Biochemist: This site on a nuclear transport factor 2 family protein from Bacteroidota mixes greasy side chains with acids and lysines. How does a binder cover the nonpolar surface without stranding charges away from water?

The target sequence is: MKPTQLVFNFQLIEDKLNDAYVNNDCEKLEELLSNGWSIVEPSFGIISKTDFLKLMKEGKLVHSKMRKEVLQVKNFENIVIVISKGKNIGEYLNVPFDIEVWVTNIFRIENSRWVCILTQEAPIPCVVA

The starting minibinder, 81 residues long, is: SSSADSPEEELDLKFLARILRREIERAEAVITAARREGEVKLRRQLRKHGVFEKLANILRAIKERFGPEKGAEILRRARAQ

A model of the two together, with the target as the first chain:
């Protein structure tokens, strides 16, 4: 598969995942995230799939907009690393956030579908124009 | 040391600290950008971006939900990184 086709294909996969977050579709997220998935970020460290989805199920974490622009896709056969620039807008315990991040998602083929097995976010420095 | 009463509350403190840290960083960026043009430009840029309003609203929401002691811990975490 050519590099441009990989970026296009994984943009669609990222859009599907982002839509599931925005729709609070925890059943879809159970399918799109592996059982061992975790998210890593400097502020909260490592959060397991179970703990992260619980925040959404309990209504603590809500997304109103989530966008990831896929910039690089690194293909290692059954493992693909996707690097994107992300923007997450939402609320945590009714406190609003609007955060830009570098996002690395790692996907693995499971039952003929790409499933995310790890998400890493890193903050993008705030710049005033 | 953690002041969280439970693992779930620990996650709450961490998420709120992330939000507060980003707003502190935004405030610092506004101040840095306006520094050489003096007080008038600094006040204008802070007002334009709603820096104090955003910080005040976030701090108030945290204090109302968690009280001043845990609010101070969240602020400490946001400033530590």
């Amino acid at each position: 598969m050519k590099p441009t086709q990989l970026v296009f294909n994984f943009q669609l996969i990222e859009d599907k995942l982002n839509d599931a977050y925005v729709n609070n579709d925890c059943e879809k997220l159970e399918e799109l995230l592996s059982n061992g998935w975790s998210i890593v970020e400097p502020s909260f460290g490592i959060i397991s799939k179970t703990d992260f989805l619980k925040l959404m199920k309990e209504g603590k974490l809500v997304h109103s907009k989530m966008r990831k622009e896929v910039l690089q896709v690194k293909n290692f056969e059954n493992i693909v690393i996707v690097i994107s620039k992300g923007k997450n807008i939402g609320e945590y315990l009714n406190v609003p956030f609007d955060i830009e991040v570098w996002v690395t998602n790692i996907f693995r083929i499971e039952n003929s579908r790409w499933v995310c097995i790890l998400t890493q976010e890193a903050p993008i420095p705030c710049v005033v124009a | 040391s953690s002041s969280a009463d439970s693992p779930e509350e620990e996650l709450d403190l961490k998420f709120l600290a992330r939000i507060l840290r980003r707003e502190i960083e935004r405030a610092e960026a506004v101040i840095t950008a306006a520094r050489r043009e003096g007080e008038v430009k600094l006040r204008r840029q802070l007002r334009k971006h709603g820096v104090f309003e955003k910080l005040a609203n976030i701090l108030r929401a945290i204090k109302e939900r968690f009280g001043p002691e845990k609010g101070a811990e969240i602020l400490r975490r946001a400033r530590a990184q």

Structural biologist: It lays its first helix across the site, with support from its third. Every structure and outcome here is a computed prediction, and none is a measurement. Each round makes its swaps on the template, the best design so far.

Biochemist: What do the binder swaps Asp12 to Glu and Phe66 to Tyr do?

Structural biologist: They are predicted to diminish binding. Asp12, in helix 1, forms a salt bridge with target Lys60 and a hydrogen bond with target Tyr92, while Phe66, in helix 3, rests against target Leu93. The variant has no reliable placement. Glutamate's extra carbon may spoil the polar geometry, but either swap could be responsible.

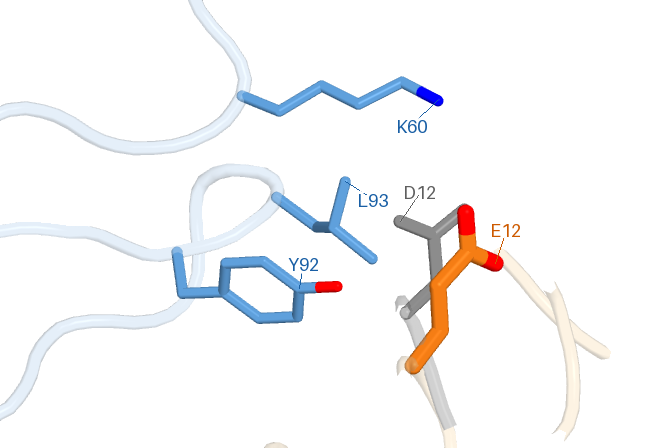
Binder Asp12 to Glu beside target Lys60, Tyr92 and Leu93, with the old side chain gray, the new one orange and target residues blue. These views use one predicted model apiece and draw its polar contacts as dashes; the text counts only contacts that most of the models share.

Biochemist: And Val30 to Asp with Arg65 to Tyr?

Structural biologist: The predicted effect is negative. In the template, Val30 meets target Val128 and Arg65 meets target Leu93; the variant's position is uncertain. An acid facing valine plausibly sheds water without gaining a partner, though the swaps aren't separated.

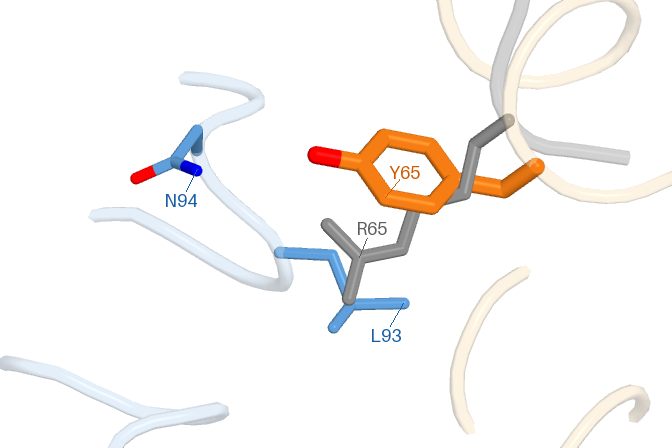
Binder Arg65 to Tyr near target Leu93 and Asn94, with the variant overlaid on the template's pose.

Biochemist: What about Ala17 to Phe and Arg22 to His, both in helix 1?

Structural biologist: The pair is predicted to boost binding and enters the template. Arg22 touches target Ile99 and hydrogen-bonds to the backbone of target Ile124; His22 instead lies against target Ile99 and Cys126. A compact ring may suit that nonpolar spot. Position 17 has no consistent contact before or after, but could still contribute.

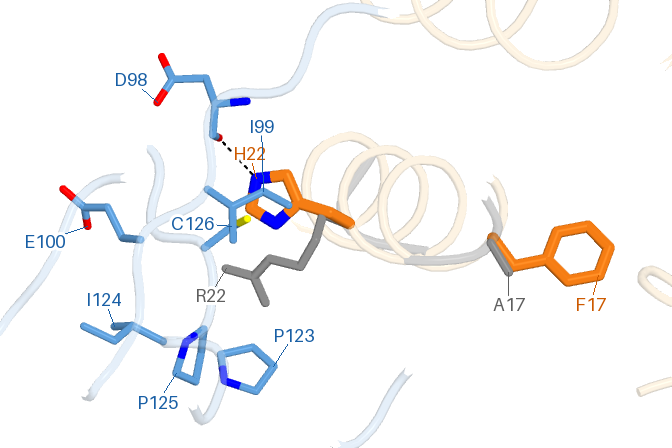
Binder Arg22 to His and Ala17 to Phe, with target residues including Ile99, Ile124 and Cys126.

Biochemist: How do Leu11 to Ile and Arg77 to Glu fare?

Structural biologist: Predicted binding is essentially unchanged, so the template stays. Leu11 touches target Ile47 and Leu55, whereas isoleucine reaches only Leu55. Binder Phe15 gains target Leu61, perhaps compensating. Position 77, in helix 4, has no lasting contact.

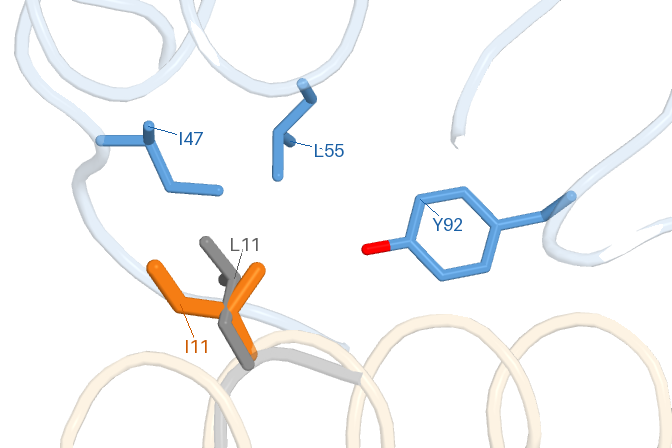
Binder Leu11 to Ile beside target Ile47, Leu55 and Tyr92.

Biochemist: And Leu11 to Ile with Arg43 to Glu?

Structural biologist: The predicted effect is neutral. Isoleucine again loses target Ile47 and keeps Leu55, suggesting that either branched shape serves. Position 43, in helix 2, stays out of the interface.

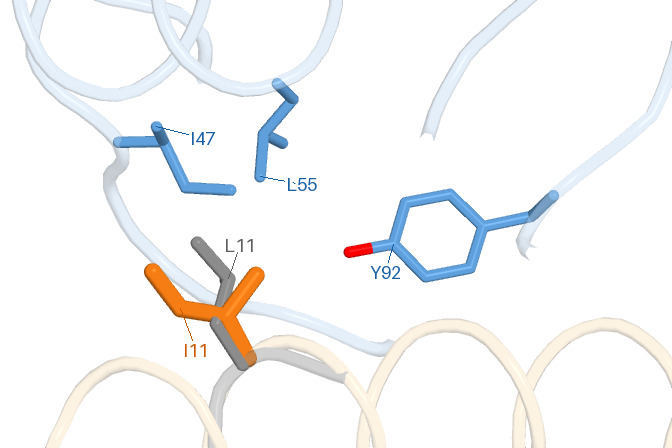
Binder Leu11 to Ile in this round, with target Ile47, Leu55 and Tyr92.

Biochemist: What comes of Ile19 to Ala and Arg26 to Tyr?

Structural biologist: Predicted binding holds level. Ile19 covers target Val95 and Phe97, while alanine only grazes that patch. Position 26 trades a hydrogen bond to the backbone of target Asp98 for contact with target Cys126 and Val128. The ring's new packing may offset what alanine gives up.

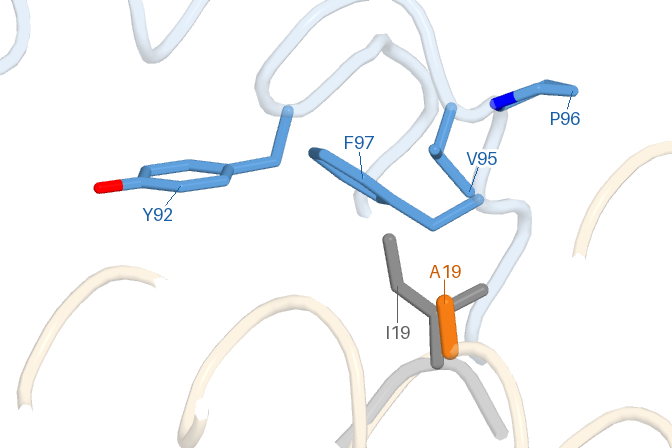
Binder Ile19 to Ala near target Tyr92, Val95, Pro96 and Phe97.

Biochemist: Arg18 to Met with Asn57 to Met?

Structural biologist: No real change in binding is predicted. Arg18 lies along target Glu41, Ser43, Phe44 and Ile99, forming salt bridges with Glu41 and Glu121. Methionine keeps the packing without the bridges, so arginine's hydrocarbon stem may matter more than its charge. Met57, in helix 3, adds contact with target Pro96, which could mask a loss.

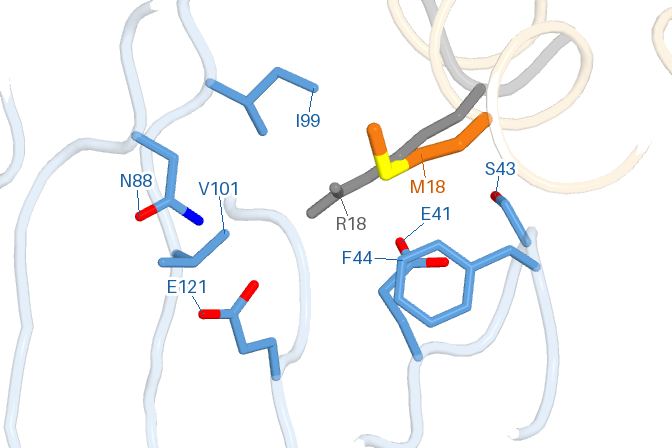
Binder Arg18 to Met among target residues including Glu41, Phe44, Ile99 and Glu121.

Biochemist: What about Phe15 to Glu and Arg18 to Gln?

Structural biologist: They are predicted to diminish binding greatly, leaving no dependable pose. Phe15 nestles among target Phe44, Ile47, Leu55 and Tyr92. Burying a carboxylate there is probably costly, although shortening Arg18 and removing its charge may add to the damage.

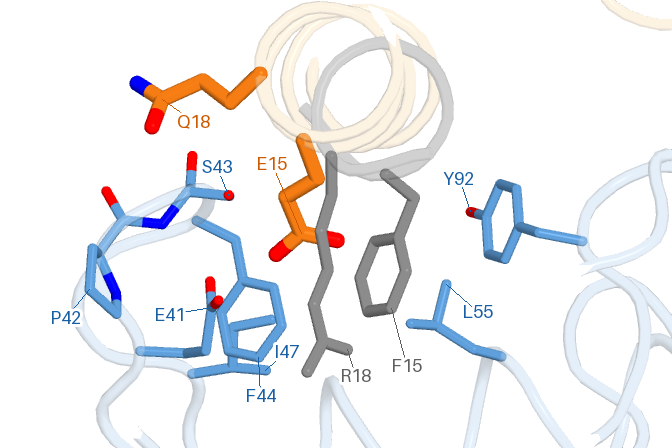
Binder Phe15 to Glu and Arg18 to Gln overlaid on the template's pose, near target Glu41, Phe44, Ile47, Leu55 and Tyr92.

Biochemist: And Asp12 to Ile with Ala61 to Gly?

Structural biologist: The predicted effect is strongly negative, and the variant cannot be placed with confidence. Isoleucine cannot reproduce aspartate's polar bonds to target Lys60 and Tyr92. Ala61 only brushes target Val95, but glycine could also loosen helix 3.

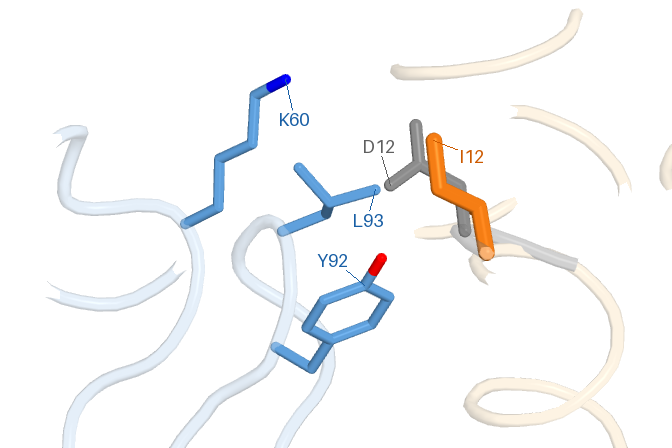
Binder Asp12 to Ile beside target Lys60, Tyr92 and Leu93.

Biochemist: What if Asp12 to Ile comes with Arg18 to Asn?

Structural biologist: Binding is again predicted to diminish sharply, with no trustworthy pose. The swaps remove the charges that pair with target Lys60, Glu41 and Glu121. Three setbacks involving Asp12 suggest it matters, although each includes a second swap.

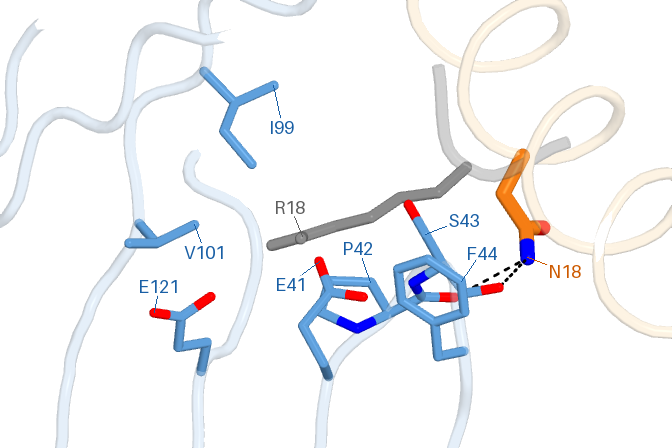
Binder Arg18 to Asn near target Glu41, Phe44, Ile99 and Glu121.

Biochemist: How about Pro7 to Ser and Ala29 to Asn?

Structural biologist: The predicted effect is neutral. Ala29 touches target Cys126; asparagine hydrogen-bonds to that residue's backbone and reaches target Val128. The new bond may merely replace one with water. Position 7 makes no stable contact either way.

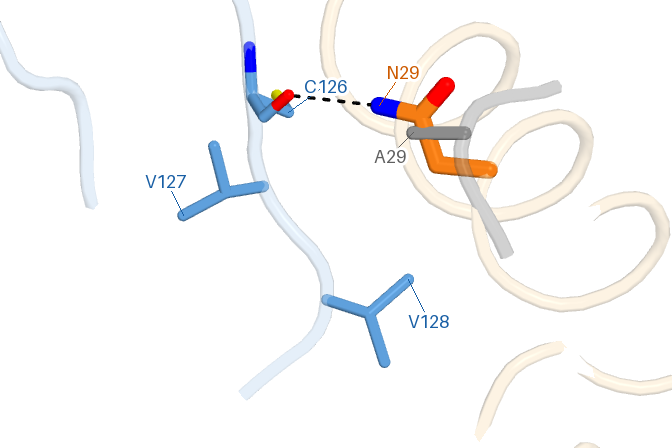
Binder Ala29 to Asn beside target Cys126, Val127 and Val128.

Biochemist: Leu16 to Val with Asn57 to Met?

Structural biologist: These are predicted to diminish binding. Leu16 presses against target Tyr92 and Val95, which the shorter valine scarcely reaches. Met57 only skims target Pro96. Since it also appears in a neutral round, valine is the likelier cause.

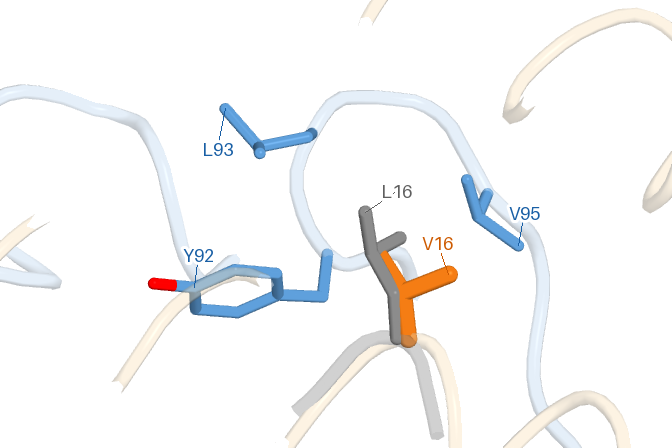
Binder Leu16 to Val near target Tyr92, Leu93 and Val95.

Biochemist: What do Glu37 to Lys and Asn57 to Pro do?

Structural biologist: They are predicted to boost binding greatly, and both join the template. Glu37, late in helix 1, has no regular partner, but lysine hydrogen-bonds to the backbone of target Ala129. That residue ends the chain, where a positive charge may be welcome. Pro57, like asparagine, only grazes target Val95. Elsewhere, binder Leu11 gains target Asp51, and binder Lys14 gains target Ile47 and a hydrogen bond to the Phe44 backbone. The binder may sit differently, but neither swap can take sole credit.

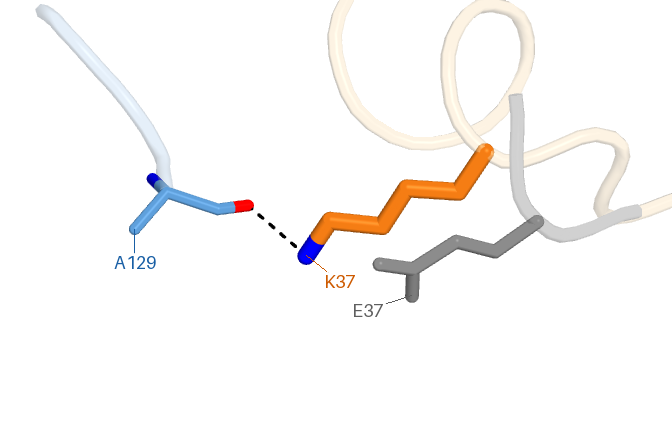
Binder Glu37 to Lys near target Ala129, with the old binder overlaid on the new pose.

Biochemist: And Arg18 to Tyr with Ile58 to Leu?

Structural biologist: Predicted binding is about the same, so neither is kept. Like methionine, tyrosine loses the salt bridges but still covers target Glu41, Ser43, Phe44 and Ile99. Position 58 touches target Val95 with either side chain.

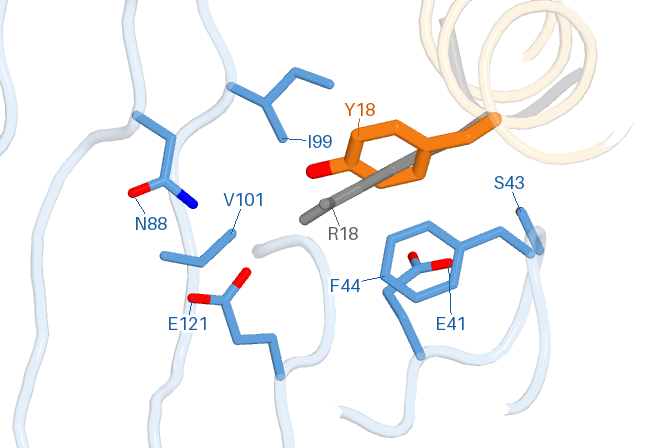
Binder Arg18 to Tyr among target Glu41, Ser43, Phe44, Ile99 and Glu121.

Biochemist: What about Arg43 to Glu and Lys63 to Glu?

Structural biologist: The predicted effect is negative. Neither position holds a target contact before or after, so direct contacts don't explain it. However, binder Leu11 and Lys14 lose their recent gains, perhaps an indirect result of reversing two charges.

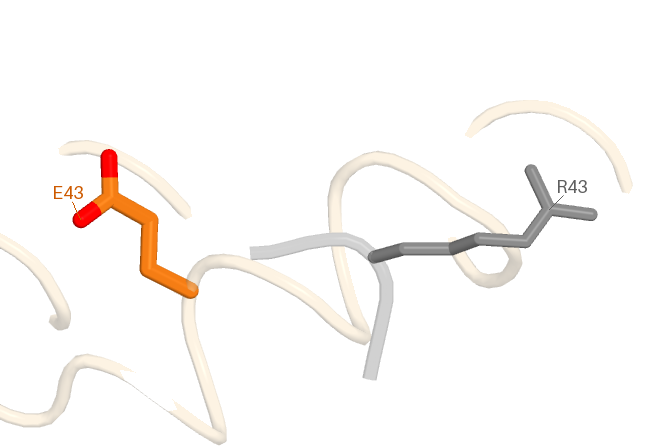
Binder Arg43 to Glu, with the old binder overlaid on the new pose and no target residue close enough to draw.

Biochemist: Ile24 to Leu with Glu39 to Pro?

Structural biologist: Binding is predicted to stay much as it is. Position 24, in helix 1, and position 39, in a loop, have no persistent target contact in either version.

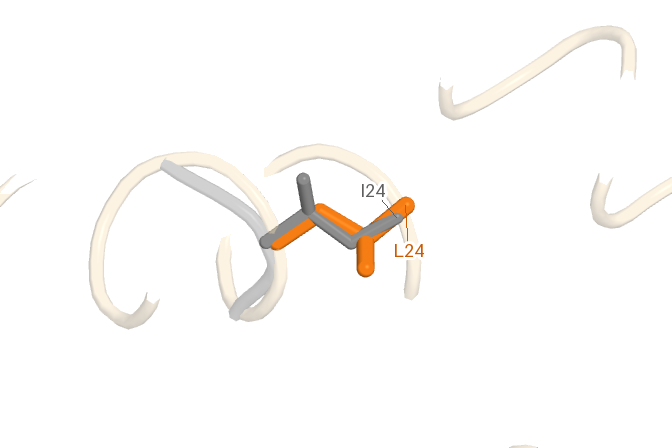
Binder Ile24 to Leu, with no target residue near enough to show.

Biochemist: And Glu8 to Gln with Arg21 to Leu?

Structural biologist: The pair is predicted to diminish binding. Glu8 forms a salt bridge with target Lys54, despite sitting near target Glu58; neutral glutamine hardly touches either. Leu21 also loses most of arginine's contact with target Ser43. Both losses may contribute.

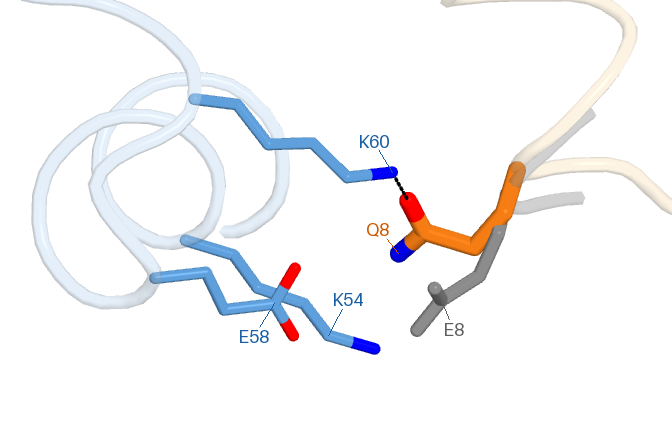
Binder Glu8 to Gln beside target Lys54, Glu58 and Lys60.

Biochemist: Which design comes out best overall?

Structural biologist: The one carrying Ala17 to Phe, Arg22 to His, Glu37 to Lys and Asn57 to Pro. Its modelled interface is confident, and its predicted binding is far better than the starting design's.

Its sequence is: SSSADSPEEELDLKFLFRILRHEIERAEAVITAARRKGEVKLRRQLRKHGVFEKLAPILRAIKERFGPEKGAEILRRARAQ

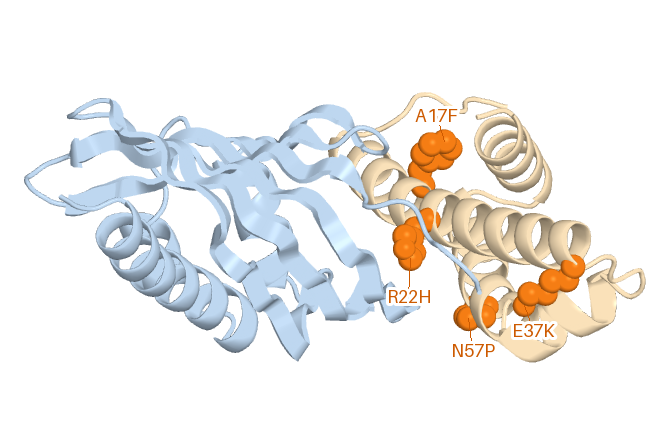
The whole final complex, with the target pale blue, the binder pale orange and side chains that differ from the start as orange spheres.

Biochemist: So what does this target want from a binder?

Structural biologist: The predictions favor a long helix with a nonpolar middle and matched polar partners around it, though paired swaps make each assignment an inference. On the binder, that means aromatic Phe15 in the hydrophobic cluster, a full-length Leu16, and leucine or isoleucine at 11. Asp12 and Glu8 supply acids for target Lys60 and Lys54. Position 18 appears to need a long or bulky side chain more than a charge. Farther along, the predictions favor His22 against target Ile99 and Cys126, together with binder Phe17, and Lys37 at the target's chain end, together with binder Pro57. They argue against putting acids on nonpolar patches, replacing Asp12, shortening Leu16, or making positions 43 and 63 both acidic.